Designing a Minibinder Against a Putative Entamoeba Thiamine Pyrophosphokinase

The target is a putative thiamine pyrophosphokinase from Entamoeba.

Target sequence: MNGPYAIIFTGGHYDDHPDASQFYQSLIDSSSFFICADSGADHASELKRTPLFIVGDMDSVSQETIKHFKNVKQIQFRCDKDYTDTEIAISKCIDEGYKNIVLCGAIGTRFDHSLSNVLSLIRLKNEGVEAKIINYYEEIFVAKPYTEIEGKQGWTISFLPLTSSVTNVTISGCQYSLSSSNLQFGYSLTVSNVITSPKAVFTFDEGEVIVVITRPNGVA

Starting binder: SKKHRKFFRDFLKNYRKYADPKEFMKYLEDLQDMLEESDDSPQEFYEEFEEEVLDFLEKNPELREDELLMFLVNFVAVQFVLLIRAS

Structure prediction before any mutation:
């Protein structure tokens, strides 16, 4: 991401790994605008980090969090009930002028909810906003035609097509490389790659691709 | 199972209906309910889904270039990958 970013804590899953708290603290520290959607405020309260706004009602938020953030501005549902709390939070960040948005807690156990958040990444790209889902164990974003990934040697990576094909694909810096090949339905589901170099590079000509990067399960 | 495969086959045969986001979200909610009610793993569901998609495309090869169908099947596949990795 080039330039300042807004960060949104949403209501999905946050890992309880011993290092996760410091990971999220650093992510907030590097941000320019910190807000919460729904029960994402509980995670902010746990970190003792005060958001600028909380989007949604407080029905899913703990009593401790309600007390902790009683003076924090709340943004309620608009008249149009077709928008989720996460979508409203994203709109607030865009209204504040941010072109880079980080979503935390946007992947959970709900199959349909996680899909909605992944769809938002694609919509935002088409609106000129770079957005990423970043949790302790995973990072999810829409690939650019030239995509570099640095400092994730040993991490698992998948390149998941969304279009009928992704053309002229080259993958380097990973265990399984590709050169001038096409990705089609079925490729991503049997191929789980590993970053083997300090820098991995992914390029393509045409198509849309979701990148999923996953921290190694063993903290060795 | 025959029930899961029929659910996927009906989706593929009627894919144009899911150009409507409300219909697609309802299908995904039904899929979520099916996952929660079943003893089958997300991996087993995905294997059945993949087989049904590949069989459908073999019988309808021109649809490999249909951008609506391919978006829908790829999107469902992305979510299975995410779910399998989280388990």
């Amino acid at each position: 991401m080039n330039g300042p970013y807004a960060i949104i804590f949403t209501g999905g899953h946050y890992d309880d790994h011993p290092d996760a708290s410091q990971f999220y603290q650093s992510l907030i520290d590097s941000s320019s605008f910190f807000i919460c959607a729904d029960s994402g405020a509980d995670h902010a309260s746990e970190l003792k980090r005060t958001p600028l706004f909380i989007v949604g009602d407080m029905d899913s938020v703990s009593q401790e969090t309600i007390k902790h953030f009683k003076n924090v501005k709340q943004i309620q549902f608009r008249c149009d009930k077709d928008y989720t709390d996460t979508e409203i939070a994203i709109s607030k960040c865009i209204d504040e002028g941010y072109k880079n948005i980080v979503l935390c807690g946007a992947i959970g156990t709900r199959f349909d909810h996680s899909l909605s958040n992944v769809l938002s990444l694609i919509r935002l790209k088409n609106e000129g906003v770079e957005a990423k889902i970043i949790n302790y164990y995973e990072e999810i974003f829409v690939a650019k035609p030239y995509t570099e990934i640095e400092g994730k040697q040993g991490w698992t990576i998948s390149f998941l097509p969304l279009t009928s094909s992704v053309t002229n694909v080259t993958i380097s810096g990973c265990q399984y490389s590709l050169s001038s090949s096409n990705l089609q339905f079925g490729y991503s589901l049997t191929v789980s790659n590993v970053i083997t170099s300090p820098k991995a590079v992914f390029t393509f000509d045409e198509g849309e691709v979701i990148v999923v990067i996953t921290r190694p399960n063993g903290v060795a | 199972s025959k029930k899961h495969r029929k659910f996927f086959r009906d989706f593929l045969k009627n894919y144009r209906k899911y150009a409507d986001p409300k219909e697609f979200m309802k299908y995904l909610e039904d899929l979520q309910d099916m996952l929660e009610e079943s003893d089958d793993s997300p991996q087993e569901f995905y294997e059945e889904f993949e087989e049904e998609v590949l069989d459908f495309l073999e019988k309808n090869p021109e649809l490999r270039e249909d951008e609506l169908l391919m978006f829908l099947v790829n999107f469902v596949a992305v979510q299975f990958v995410l779910l399998i990795r989280a388990s």

All structures and binding outcomes here are computed predictions, not measurements.

Problem 1. Binder Asn74 lies against target Pro161 and Leu162 and hydrogen-bonds to the Thr163 backbone. What happens with tyrosine in place of Asn74?

Solution. Computed binding goes down sharply from the start, and no reliable pose emerges. The bulky ring probably cannot fit where the small amide makes its bond.

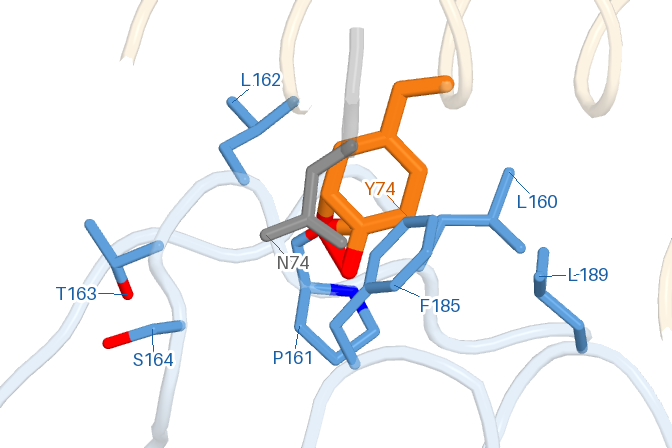
Tyrosine (orange) in place of Asn74 (gray), with target residues including Pro161, Leu162 and Thr163 in blue. These views use one predicted model apiece and draw its polar contacts as dashes; only those that persist from model to model count as bonds in the text.

Problem 2. Binder Leu28 touches target Phe111 and Leu115, and binder Gln79 also meets Phe111. How does the design fare with phenylalanine in place of Leu28 and arginine in place of Gln79?

Solution. It is a far poorer predicted binder, with no dependable placement. Either larger side chain may crowd target Phe111.

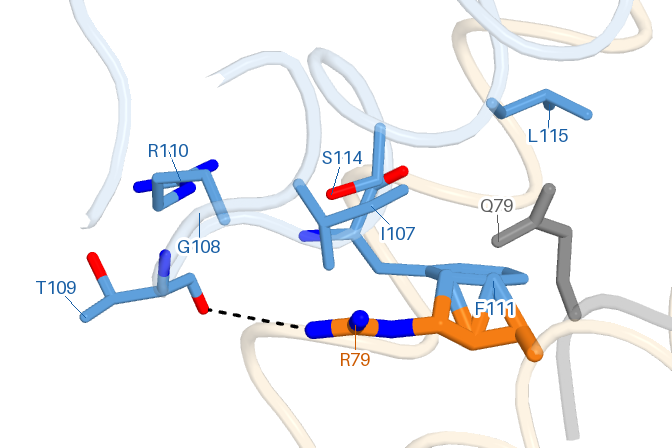
Arginine in place of Gln79, near target Arg110, Phe111 and Leu115.

Problem 3. Binder Glu67 hydrogen-bonds to the backbone and side chain of target Ser164, while binder Phe75 covers target Leu115, Val118 and Leu119. What about histidine in place of Glu67 and methionine in place of Phe75?

Solution. Computed binding falls steeply, and the pose is uncertain. Losing the serine bonds could explain this, but either change may be responsible.

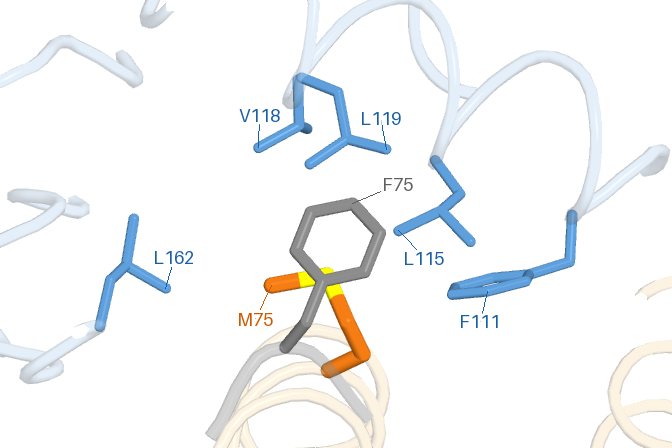
Methionine in place of Phe75, near target Leu115, Val118 and Leu119.

Problem 4. Binder Val53 rests on target Phe185, and binder Arg64 grazes target Ser164. What follows from phenylalanine in place of Val53 and serine in place of Arg64?

Solution. A much poorer predicted binder results. Without a trustworthy pose, a clash with target Phe185 is only a guess.

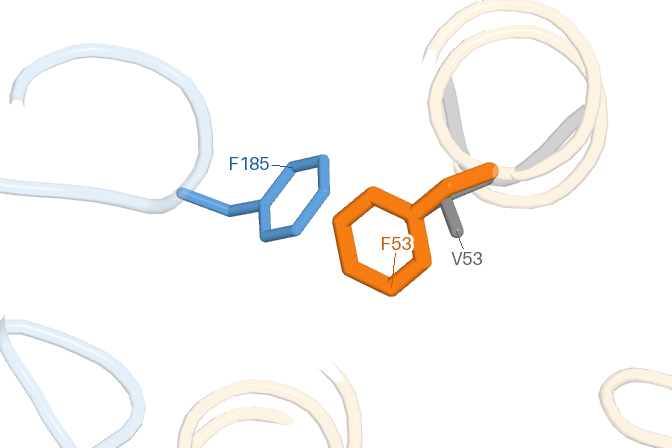
Phenylalanine in place of Val53, overlaid on the earlier pose beside target Phe185.

Problem 5. Binder Val78 contacts target Leu160, and binder Arg85 hydrogen-bonds to target Ser158 and Ser192. What if we put methionine in place of Val78 and tryptophan in place of Arg85?

Solution. Computed binding goes down. The methionine reaches target Val118, Leu160 and Ile210, and the tryptophan lies against target Thr156 and Ser192. The added packing may not repay the lost hydrogen bonds.

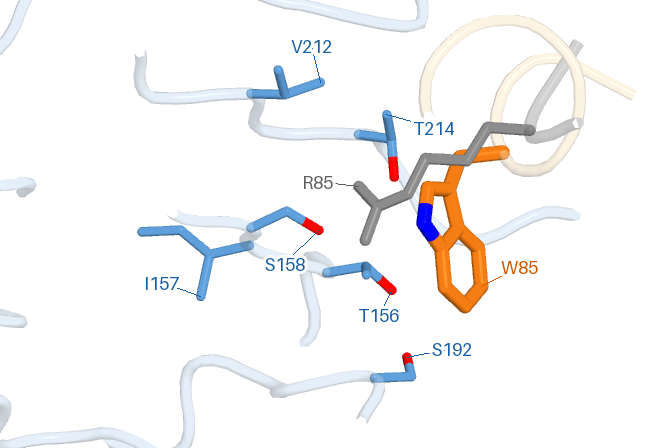
Tryptophan in place of Arg85, near target Thr156, Ser158 and Ser192.

Problem 6. Binder Gln32 touches target Arg110 and hydrogen-bonds to the Phe111 backbone, while binder Phe71 meets target Leu119. What comes of isoleucine in place of Gln32 and methionine in place of Phe71?

Solution. Predicted binding is far poorer, with no settled pose. Isoleucine's side chain cannot hydrogen-bond, which plausibly contributes.

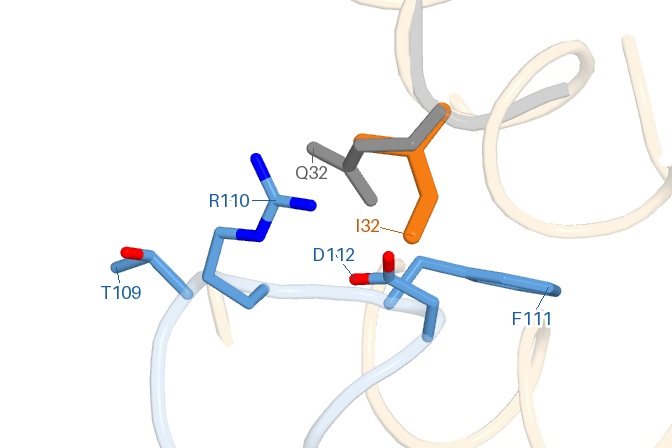
Isoleucine in place of Gln32, overlaid on the earlier pose near target Arg110 and Phe111.

Problem 7. Binder Glu67 bonds to target Ser164, and binder Gln79 touches target Phe111. How about leucine in place of Glu67 and histidine in place of Gln79?

Solution. Computed binding drops heavily, and the binder cannot be placed reliably. Leucine cannot keep glutamate's bonds, though the histidine may also matter.

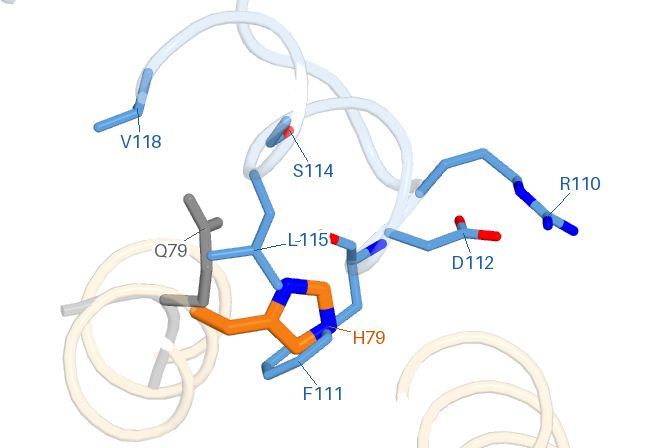
Histidine in place of Gln79, overlaid on the earlier pose near target Phe111 and Asp112.

Problem 8. What does lysine in place of Glu67, the partner of target Ser164, do alone?

Solution. It gives a far poorer predicted binder without a credible pose, so the start remains the current lead. Lysine's side chain cannot accept hydrogen bonds, suggesting that this loop prefers an acceptor such as carboxylate.

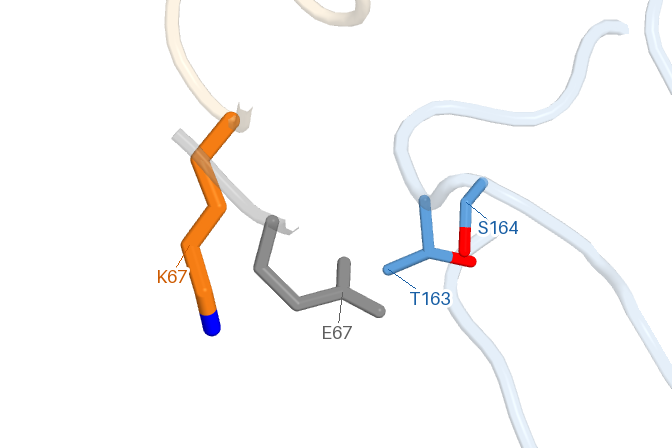
Lysine in place of Glu67, near target Thr163 and Ser164.

Problem 9. Binder Leu83 leans on target Phe111. What happens with alanine in place of Leu83?

Solution. Computed binding goes up greatly, and this becomes the current lead. The alanine still touches target Phe111, while binder Glu50 gains contact with target Phe185 and binder Tyr46 leaves target Leu189. A methyl group probably gives the Phe111 ring room while preserving nonpolar contact.

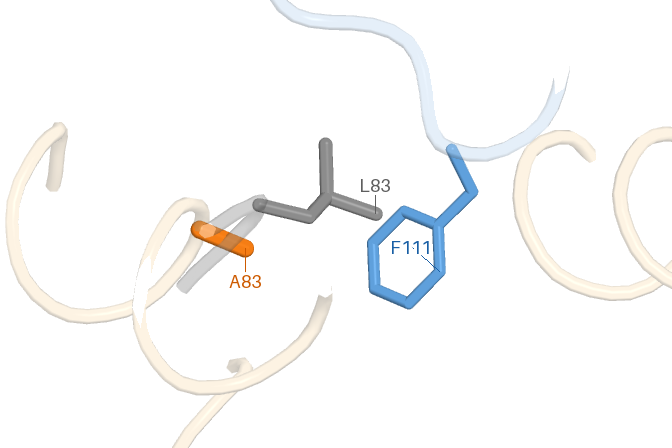
Alanine in place of Leu83, beside target Phe111.

Problem 10. In the current lead, Glu36 forms a salt bridge with target Arg110, and binder Phe75 contacts target Leu115 and Val118. What about glutamine in place of Glu36 and isoleucine in place of Phe75?

Solution. This is a poorer predicted binder. The pose shifts, the glutamine finds no steady partner, and the isoleucine keeps only Leu115. Lost charge pairing and reduced packing may both count.

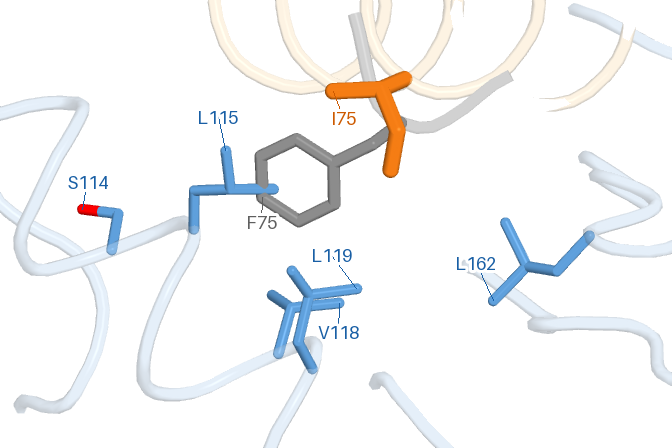
Isoleucine in place of Phe75, near target Leu115 and Val118.

Problem 11. Binder Asn74 bonds to the backbone of target Thr163, and binder Phe75 meets target Leu115 and Val118. What follows from leucine in place of Asn74 and methionine in place of Phe75?

Solution. Computed binding goes far down, leaving no reliable pose. Leucine resembles asparagine in size, so its missing polar group is a likely contributor.

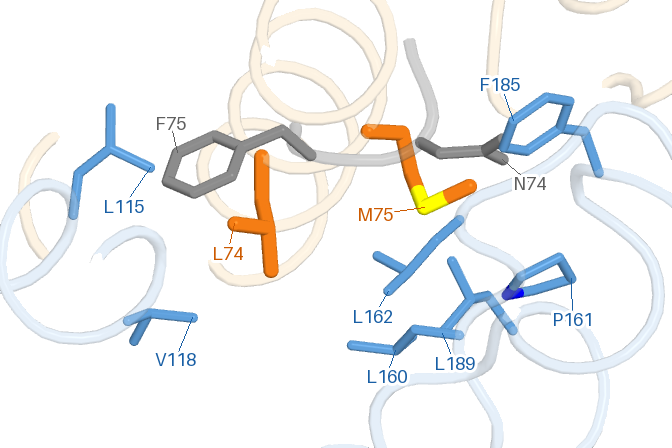
Leucine in place of Asn74 and methionine in place of Phe75, near target Leu115, Pro161 and Leu162.

Problem 12. Binder Phe71 lies on target Leu119 and Leu162, and binder Phe75 on target Leu115 and Val118. What if we try valine in place of Phe71 and methionine in place of Phe75?

Solution. The variant is a much poorer predicted binder. Methionine keeps the old partners, but valine only brushes Leu119. The pose shifts, and binder Gln32 loses its bond to target Phe111. The Phe71 ring may help seat the binder.

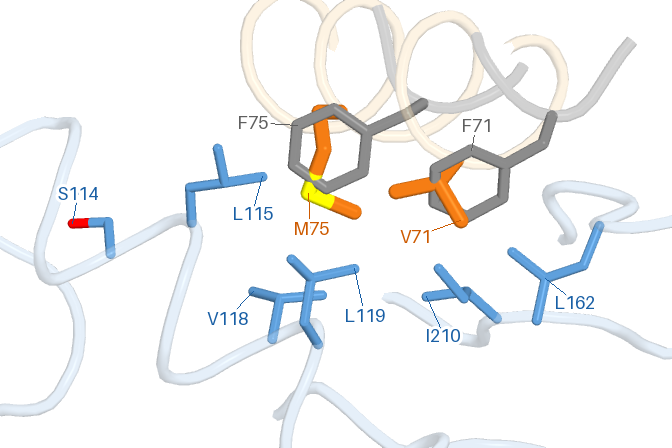
Valine in place of Phe71 and methionine in place of Phe75, near target Leu115, Val118 and Leu119.

Problem 13. Binder Leu54 touches target Phe185, and binder Phe75 touches target Leu115 and Val118. What comes of methionine in place of Leu54 and alanine in place of Phe75?

Solution. Computed binding goes up, and both changes join the current lead. Methionine keeps the Phe185 contact, while alanine scarcely reaches target Leu115 and Leu162. Binder Val78 and Leu82 gain target Leu115 and Phe111, respectively. Removing the ring may let their helix settle, though neither change is tested alone.

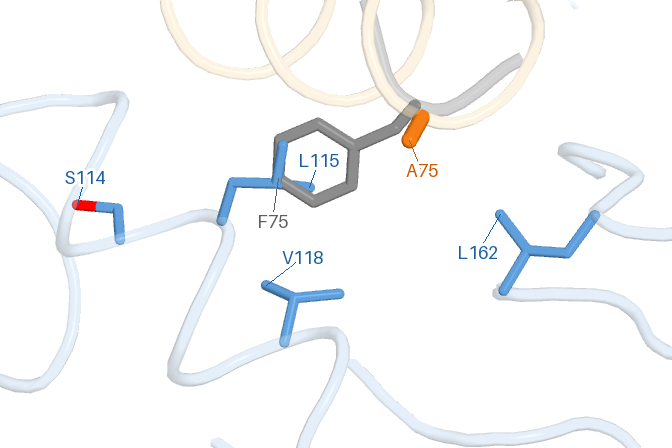
Alanine in place of Phe75, near target Leu115, Val118 and Leu162.

Problem 14. Binder Met54 contacts target Phe185, and binder Gln79 contacts target Phe111. How does the design fare with asparagine in place of Met54 and phenylalanine in place of Gln79?

Solution. It is a better predicted binder, and both changes carry forward. The asparagine hardly touches Phe185, but the new ring sits against target Phe111 and Asp112. Aromatic packing may outweigh the contact given up.

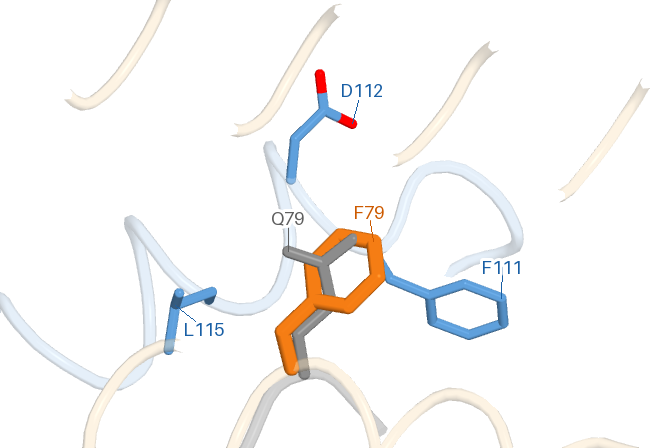
Phenylalanine in place of Gln79, near target Phe111, Asp112 and Leu115.

Problem 15. Binder Ala75 skims target Leu115, Leu119 and Leu162, while binder Phe79 meets target Phe111 and Asp112. What about methionine in place of Ala75 and leucine in place of Phe79?

Solution. Computed binding goes down sharply. Methionine packs against those target leucines, and the new leucine touches target Phe111 and Leu115, but binder Leu28 loses target Asp112 and Leu115. Renewed bulk or the missing ring could be responsible.

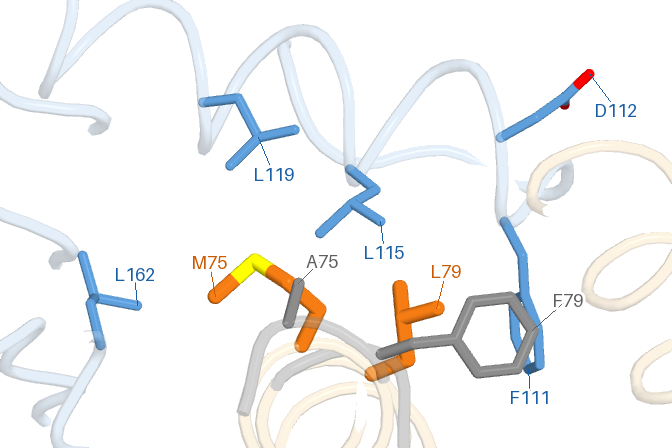
Methionine in place of Ala75 and leucine in place of Phe79, near target Phe111, Leu115 and Leu119.

Problem 16. Binder Leu28 rests on target Asp112 and Leu115, and binder Glu29 grazes target Arg110 and Asp112. What happens with phenylalanine in place of each?

Solution. Predicted binding is far poorer. Binder Phe28 meets target Phe111 instead, binder Phe29 only brushes Asp112, and binder Gln32 loses its bond to the target Thr109 backbone. The rings may disturb the fit along this loop.

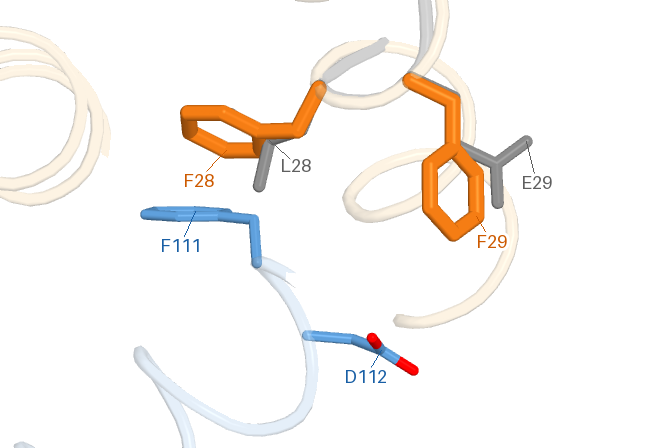
Phenylalanines in place of Leu28 and Glu29 near target Phe111 and Asp112, with the old binder overlaid on the new pose.

Problem 17. Binder Asn74 still bonds to the target Thr163 backbone. What does aspartate in place of Asn74 do?

Solution. Computed binding falls steeply. Contact with target Pro161 and Leu162 survives, but the hydrogen bond disappears. Aspartate has nearly the same shape but is charged and cannot donate, so this site probably needs a neutral donor.

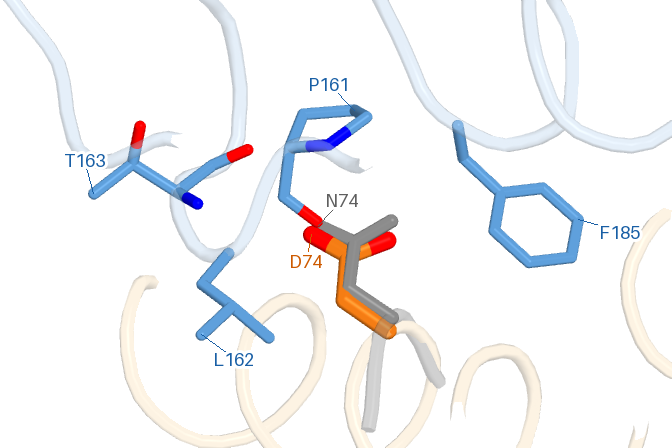
Aspartate in place of Asn74, near target Pro161, Leu162 and Thr163.

Problem 18. Binder Ala83 touches target Phe111, while binder Arg85 lies along target Thr156 and bonds to Ser158 and Thr214. What follows from leucine in place of Ala83 and serine in place of Arg85?

Solution. A far poorer predicted binder results. Leucine still meets Phe111, and serine keeps only the Thr214 bond. Trial 9 suggests that leucine's bulk is costly, and serine's short reach may add to the loss.

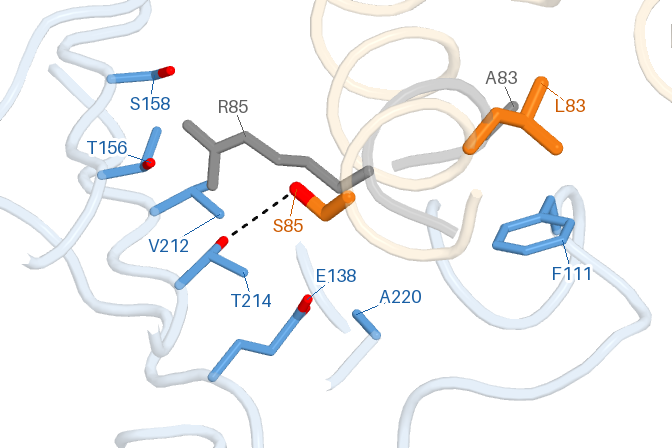
Leucine in place of Ala83 and serine in place of Arg85, near target Phe111, Ser158 and Thr214.

The best design comes from trial 14. With Asn54, Ala75, Phe79 and Ala83, it is a far better predicted binder than the start, and its interface is confidently modelled.

Final binder: SKKHRKFFRDFLKNYRKYADPKEFMKYLEDLQDMLEESDDSPQEFYEEFEEEVNDFLEKNPELREDELLMFLVNAVAVFFVLAIRAS

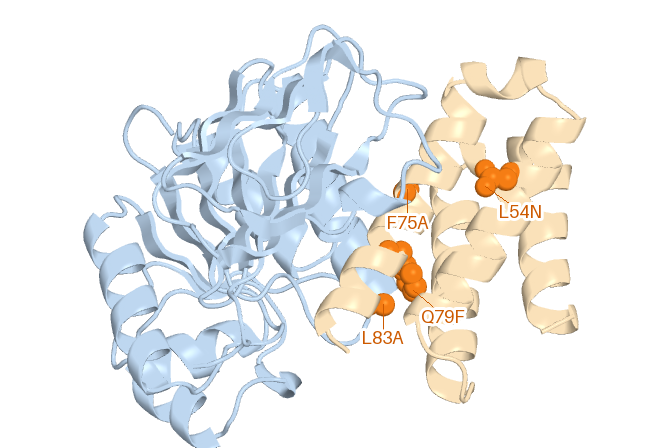
The final complex, with the target pale blue, the binder pale orange and side chains that differ from the start as orange spheres.

The predictions favor close but uncrowded packing around target Phe111 and Leu115. On the binder, that means alanine at 83 and, on the weaker evidence of paired changes, alanine at 75, phenylalanine at 79 and leucine at 28. They also favor keeping binder Phe71 against target Leu119 and binder Val53 against target Phe185.

The binder's best-supported polar anchors are the Asn74 amide at target Thr163 and the Glu67 carboxylate at target Ser164. Binder Gln32 and Arg85 also seem worth keeping for their hydrogen bonds. The predictions argue against trading these anchors for nonpolar groups, reversing the charge at 67, putting an acid at 74, or restoring bulk at 83.